# A helical minibinder against the endoribonuclease YbeY

The starting design was a 63-residue minibinder that lay with its first two helices against the endoribonuclease YbeY from the Patescibacteria group.

Target sequence: MLSFEVVSSLPSSLTSSDLDRLAEVVFKAVKMPKLSTVSLTFVSESRMQEINQAQRGKDRPTDVLSFATAEEMRLSTPTSSPTDLGDIFMCPVYARREAKRRGIDDREELLRLLVHGILHLQGYDHVTLEEESEMFGLQERLLERILKRTSRAASKNA

Starting design: NNPAEMMIAVRKAREMIGYIKKHGATEKQRRVLEKLIAILEKYADDPEVAETIRQAREVLRSN

Modelled complex:
Amino acid sequence: MLSFEVVSSLPSSLTSSDLDRLAEVVFKAVKMPKLSTVSLTFVSESRMQEINQAQRGKDRPTDVLSFATAEEMRLSTPTSSPTDLGDIFMCPVYARREAKRRGIDDREELLRLLVHGILHLQGYDHVTLEEESEMFGLQERLLERILKRTSRAASKNA
Amino acid sequence: NNPAEMMIAVRKAREMIGYIKKHGATEKQRRVLEKLIAILEKYADDPEVAETIRQAREVLRSN
């Protein structure tokens, strides 16, 4: 089971139901401890700019940054205590602006970035072009499954 | 100065403090909280961080 600990308010385009569905889809496809948590913090552009400057030396905001919990800081559970996989910081204002420029739905883009962040926490990386292609392929496959479930209420053919 | 490190450590410490108050601490949980305190001390000029450190040390002494 994968769950989110949301440290801030959700952006208006996401619901807790969206996070639950995303967690279910990702947990079935990505190897992780059977009780896992990810912390999710939505931040302003100015806060993300500060984080990005400190982490990557870039004095500008970005859409998402992930910080895996170091192995020595991960708790080996008693069976009832979740494993903290790490933190995802997301800037919904920046992400929405970039999605709009590219004609991508806001909700779809936030869900994509969240899948992306979880894959990074679980050791998918961009070191080689082959690794990047594998990660991107998995990301888009998972996103398709998530969107298919979240659009169930609109399944009627017009 | 690393805002993500500070924010992550505050979050983790607060969650651990709450858990320990409710359930007590395992030896590993004590070690993890001690490591979080060490990280937080780099940011102790922030009053929120200083309060978090104080509370963390209190639960380690009483558990």

On the binder's helix 1, A4, M7 and I8 met a hydrophobic surface formed by the target's I51, F67 and F89. Further along, the binder's R11 and K12 formed salt bridges with target aspartates and hydrogen bonds to target S39 and T69, respectively. Helix 2 rested against the target's M73 and the adjoining loop residue L75.

All structures and binding effects described here were predicted from computer models of the interface, not measured. Each mutant was made from the best binder so far, called the working design, and was compared with it.

## Helix 1 and the surface around target F89

The first mutant, M7S, replaced a methionine that lay against target F89. Predicted affinity was much lower, and the binder could no longer be placed with confidence. Serine is short and polar, and probably left the aromatic ring without a hydrophobic partner.

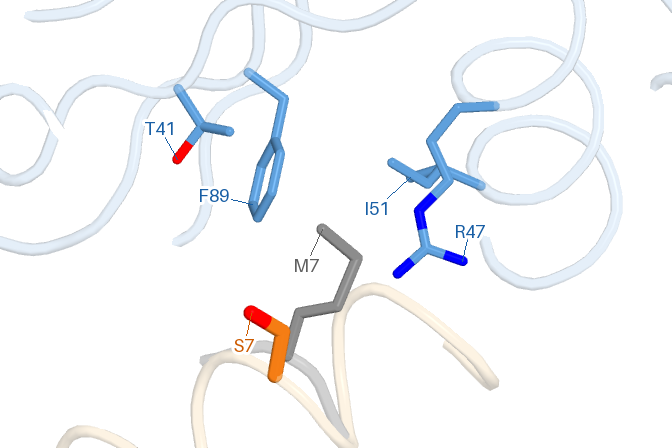
M7S near target T41, R47, I51 and F89, with the old side chain in gray, the new one in orange and target residues in blue. Each close-up shows one of several predicted models, with close polar atoms joined by dashes; the description keeps to bonds found in a majority of the models.

M7W put a tryptophan at the same contact with F89. This was predicted to destabilize the complex. The indole kept the contact and also reached target R47, so the added bulk may have fitted less well than a flexible methionine.

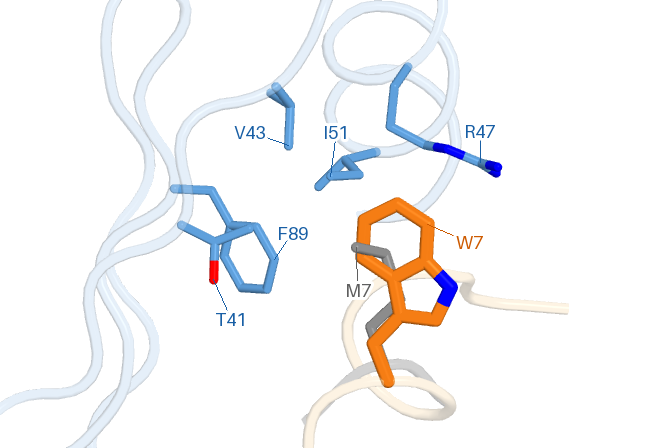
M7W with target T41, V43, R47, I51 and F89.

P3R changed the proline that touched target E50 at the start of helix 1. Predicted binding was greatly reduced, with no reliable placement of the binder. Although arginine could in principle pair with E50, it may have been repelled by nearby target R47, or lacked the compact shape of proline.

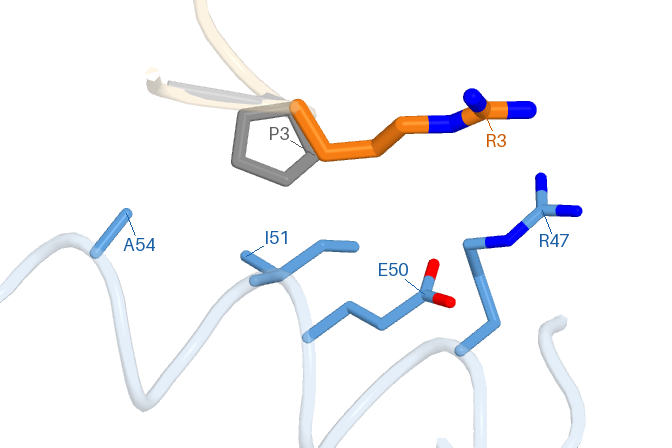
P3R beside target R47, E50, I51 and A54.

In I8Q, the mutated isoleucine had been seated against target F67, D87 and F89. The mutant had lower predicted affinity. Glutamine hydrogen-bonded to D87 and the backbone of F67, but no longer packed against either aromatic ring, and binder K12 lost its hydrogen bond to target T69. The new polar bonds apparently did not repay these losses.

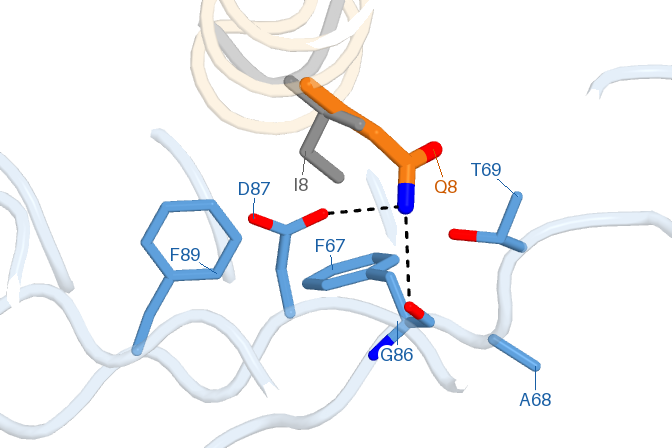
I8Q among target F67, A68, T69, G86, D87 and F89.

M7L exchanged the methionine on target F89 for leucine. Predicted binding was essentially unchanged, and the working design kept methionine. Leucine made the same contact, suggesting that another aliphatic side chain of similar size could serve.

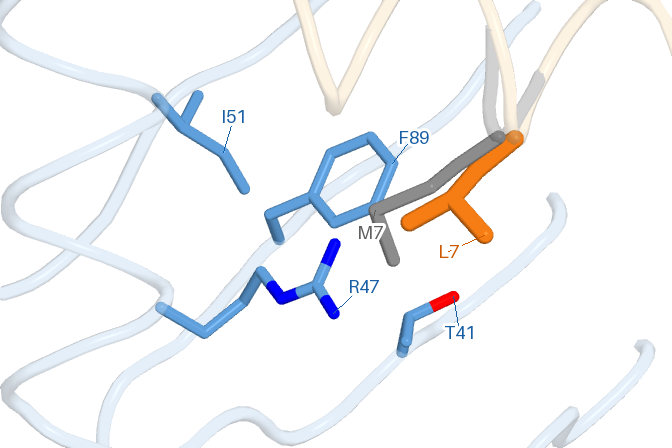
M7L with target T41, R47, I51 and F89.

M7Q offered F89 a polar residue of about methionine's length. The complex was predicted to be less stable. Glutamine still touched F89 and hydrogen-bonded to target T41. Elsewhere, binder K12 gained contact with target M73 and binder K35 paired with target E72, while binder M16 and L36 lost their hold on L75 and M73, respectively. Taken together, the position 7 mutants pointed to a preference for a medium-sized nonpolar group.

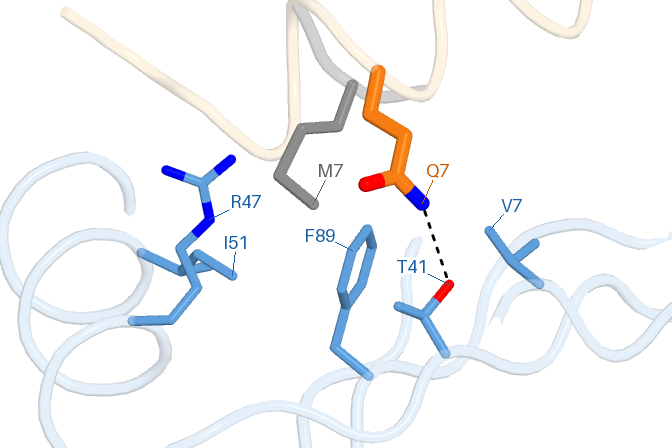
M7Q with target V7, T41, R47, I51 and F89.

A4V enlarged an alanine nestled among target I51, F67 and F89. Predicted affinity fell, and the binding arrangement became uncertain. There was probably too little room for a branched side chain, and valine also favors helices less than alanine does. The starting sequence remained the working design.

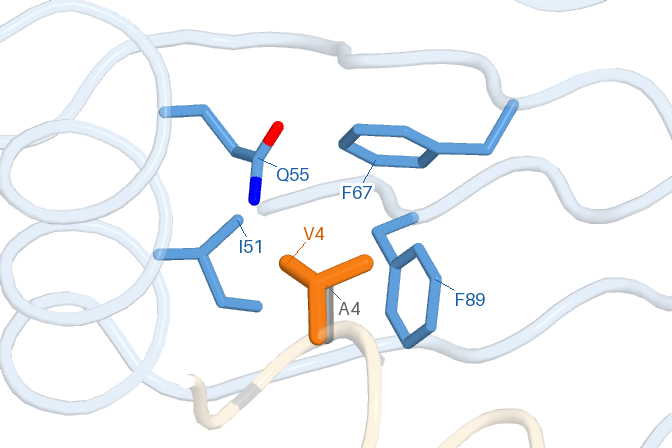
A4V facing target I51, Q55, F67 and F89.

## The rim of the site and the target's M73–L75 segment

One mutant combined N2Y, E15W and V32T. Binder N2 had grazed target A54, E15 had sat near the like-charged target E5, and V32 had touched target M73 and L75. The combination was predicted to destabilize the complex severely, and it yielded no dependable structure. Either new aromatic ring or the more polar threonine could have contributed, but their effects could not be separated.

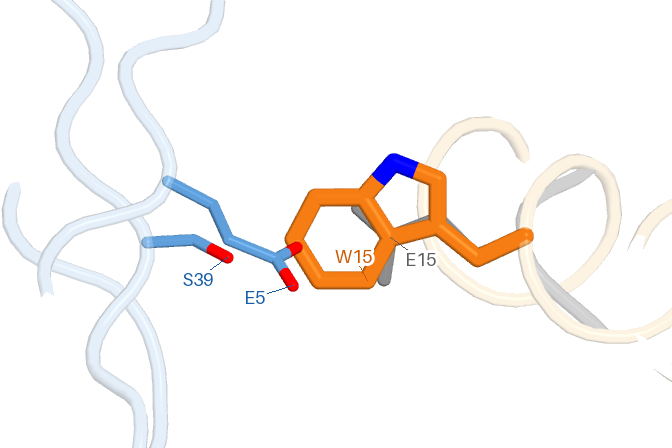
E15W near target E5 and S39, with the mutant laid onto the earlier design's pose.

Q29A shortened a helix 2 glutamine that had no persistent contact with the target. Predicted binding improved, and this mutant became the working design. Alanine only brushed target L75, but binder Y19 now settled against that leucine. The benefit may have been indirect, with a small, helix-favoring residue letting the target's loop approach its other partners.

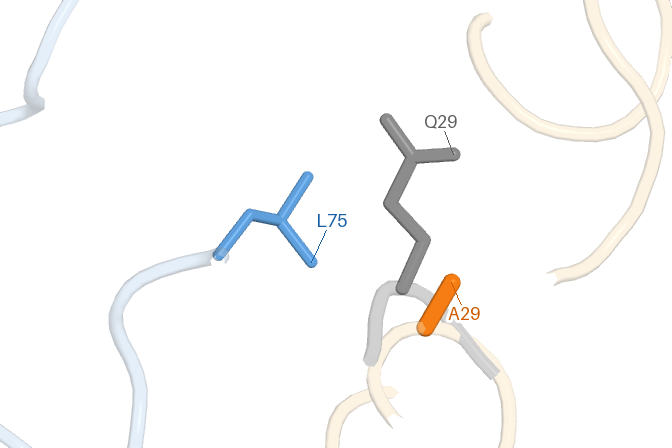
Q29A beside target L75.

V32N replaced a valine that, in the new working design, leaned on target M73. Predicted affinity was lower. Asparagine kept that contact and hydrogen-bonded to the M73 backbone, but binder K35 lost contact with the methionine. As at position 8, an amide seemed a poor exchange for a nonpolar side chain.

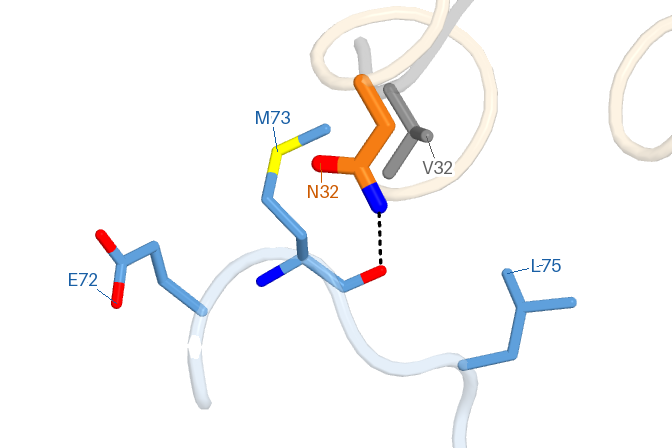
V32N with target E72, M73 and L75.

## The ends of the binder and the face of helix 2

P3S altered the proline, which by now rested on target R47, E50 and I51. Predicted binding was reduced. Serine only skimmed these residues, suggesting that the proline ring supplied useful packing as well as a rigid start to the helix.

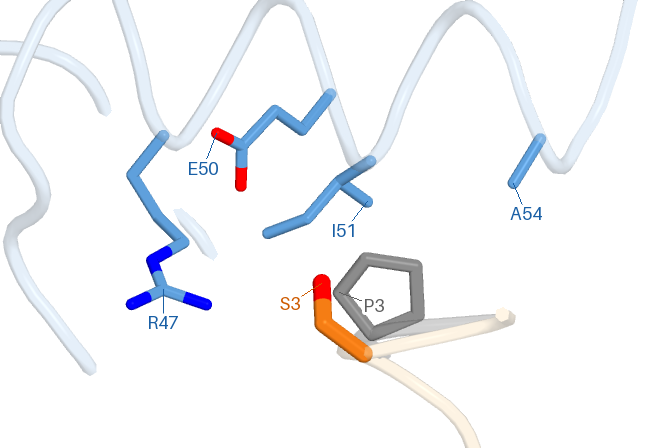
P3S beside target R47, E50, I51 and A54.

N63Q lengthened the binder's C-terminal residue, which had no lasting contact with the target. Predicted affinity stayed about the same, and the mutation was not kept at this stage. Glutamine likewise remained clear of the interface.

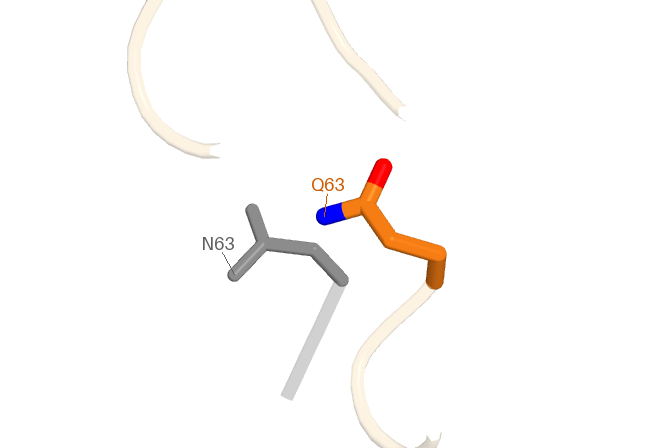
N63Q, with no target residue close enough to be drawn.

V32I, K35R and V59A were then made together. Binder V32 and K35 had both touched target M73, whereas V59 on helix 3 had no steady partner in the target. The set left predicted binding about where it was and was not adopted. Isoleucine reached target L75 as well as M73, arginine stayed on M73, and alanine remained off the interface. Any gain from the wider contact was either small or offset by the other mutations.

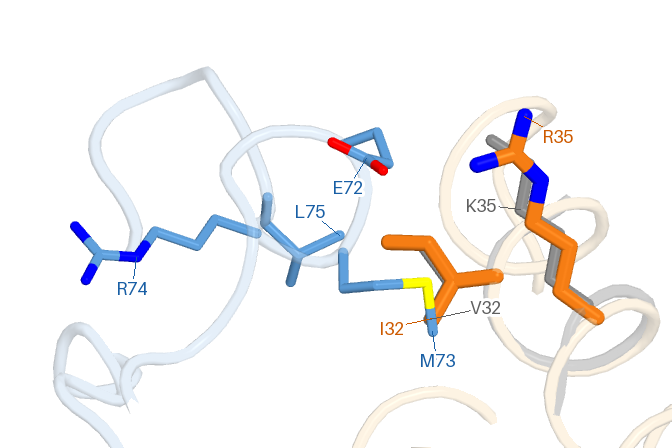
V32I and K35R with target E72, M73, R74 and L75.

N1Q changed the N-terminal residue, which made only glancing contact with target A54. The predicted stability of the complex was similar, so asparagine stayed. Glutamine made the same faint contact, consistent with a peripheral position.

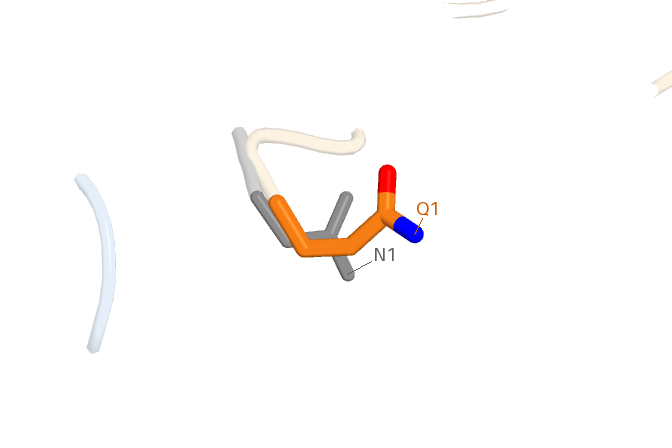
N1Q, with no target residue near enough to be drawn.

## The acidic patch and the neighboring loop

E15N removed a negative charge that, in the working design, lay close to target D84. Predicted affinity was higher, and the mutation was carried forward. Asparagine hydrogen-bonded to target E5, while binder R11 gained packing and a salt bridge with that same glutamate. The neutral amide probably relieved repulsion from the target's acidic residues and made E5 more available to the arginine.

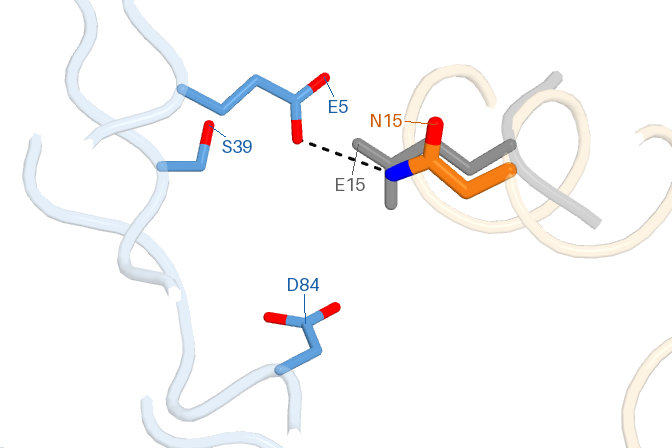
E15N with target E5, S39 and D84.

The next mutant carried I8A, Y19K and K28R. Binder I8 had contacted target F67, D87 and F89, Y19 had lain on target L75 and P78, and K28 had touched L75 while hydrogen-bonding to the backbone of target R74. Predicted binding was sharply reduced. Alanine kept only a trace of contact with D87, and K19 retained L75 but not P78. R28 kept the backbone bond and added one to target S76, but no longer packed on L75. Binder K12 traded its hydrogen bond to target T69 for simple contact and gained a salt bridge with D87. Loss of the isoleucine was a plausible cause, given I8Q, but it was not isolated here.

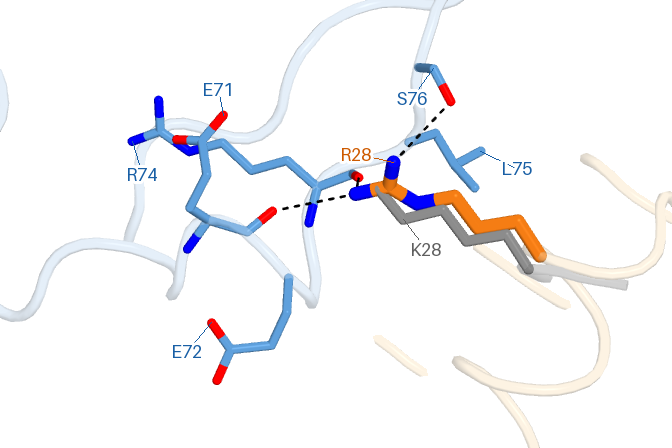
K28R with target E71, E72, R74, L75 and S76.

Another combination joined K28R, V32I and N63Q. It replaced the lysine on target R74 and L75, the valine on target M73, and the free terminal asparagine. These mutations were predicted to stabilize the complex, and all three entered the working design. R28 hydrogen-bonded to the backbones of target E71 and R74 and lay along L75 and S76. I32 spanned target M73, R74 and L75, while Q63 stayed away from the target. N63Q alone had made little difference, so a fuller grip on the loop was the likely explanation, although neither R28 nor I32 could be credited individually.

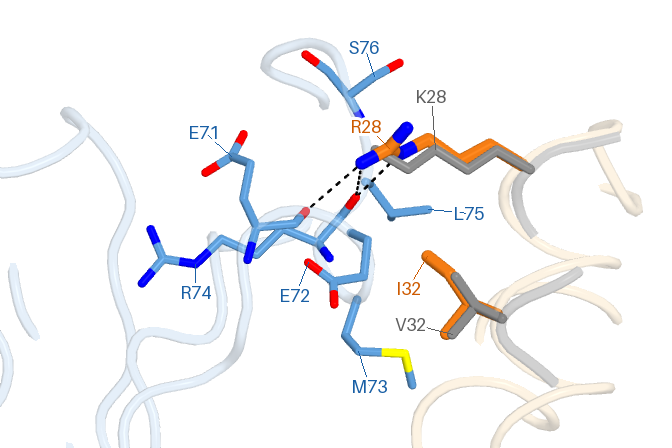
K28R and V32I with target E71, E72, M73, R74, L75 and S76.

K35R, on its own, replaced the lysine lying against target M73. Predicted affinity did not change appreciably, and lysine was retained. Arginine touched target E72 as well as M73, but the extra contact appeared to add little.

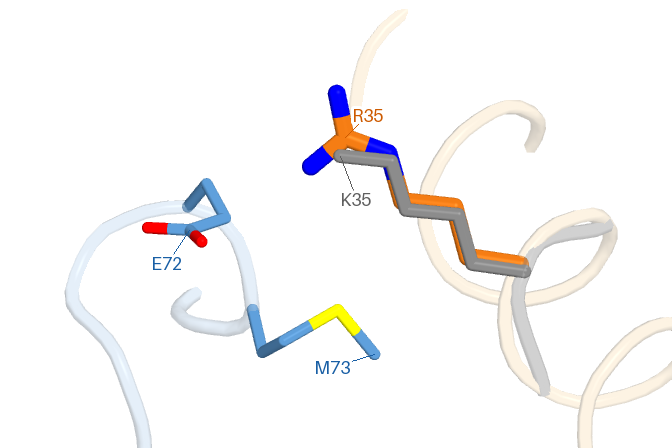
K35R beside target E72 and M73.

## What the target favors in a binder

The best design overall carried E15N, K28R, Q29A, V32I and N63Q. Its predicted binding was far better than that of the starting design, and its interface was modelled with confidence.

Final design: NNPAEMMIAVRKARNMIGYIKKHGATERARRILEKLIAILEKYADDPEVAETIRQAREVLRSQ

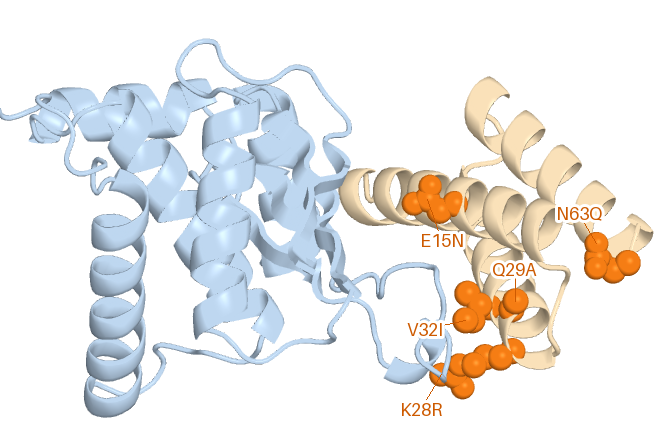
The whole final complex, with the target in pale blue, the binder in pale orange and the side chains that differ from the start as orange spheres.

Near the target's I51, F67 and F89, the predictions favor a closely fitted, nonpolar start to helix 1: proline at binder position 3, alanine at 4, methionine or leucine at 7, and isoleucine at 8. At the acidic patch of target E5, D84 and D87, they favor a neutral hydrogen-bonding residue such as asparagine at 15. The binder's R11 and K12 supplied the complementary positive charge there, although neither was mutated.

Around target M73 and L75, the best-predicted arrangement combines nonpolar contacts from binder M16, Y19, I32 and L36 with a small residue at 29, an arginine at 28 that bonds to the target backbone, and lysine or arginine at 35. The terminal positions 1 and 63 appear tolerant of conservative changes.

The predictions argue against extra bulk at 4 or 7, replacement of the proline at 3, and a negative charge at 15. They also disfavor polar side chains at 7, 8 and 32, even when these form new hydrogen bonds to the target.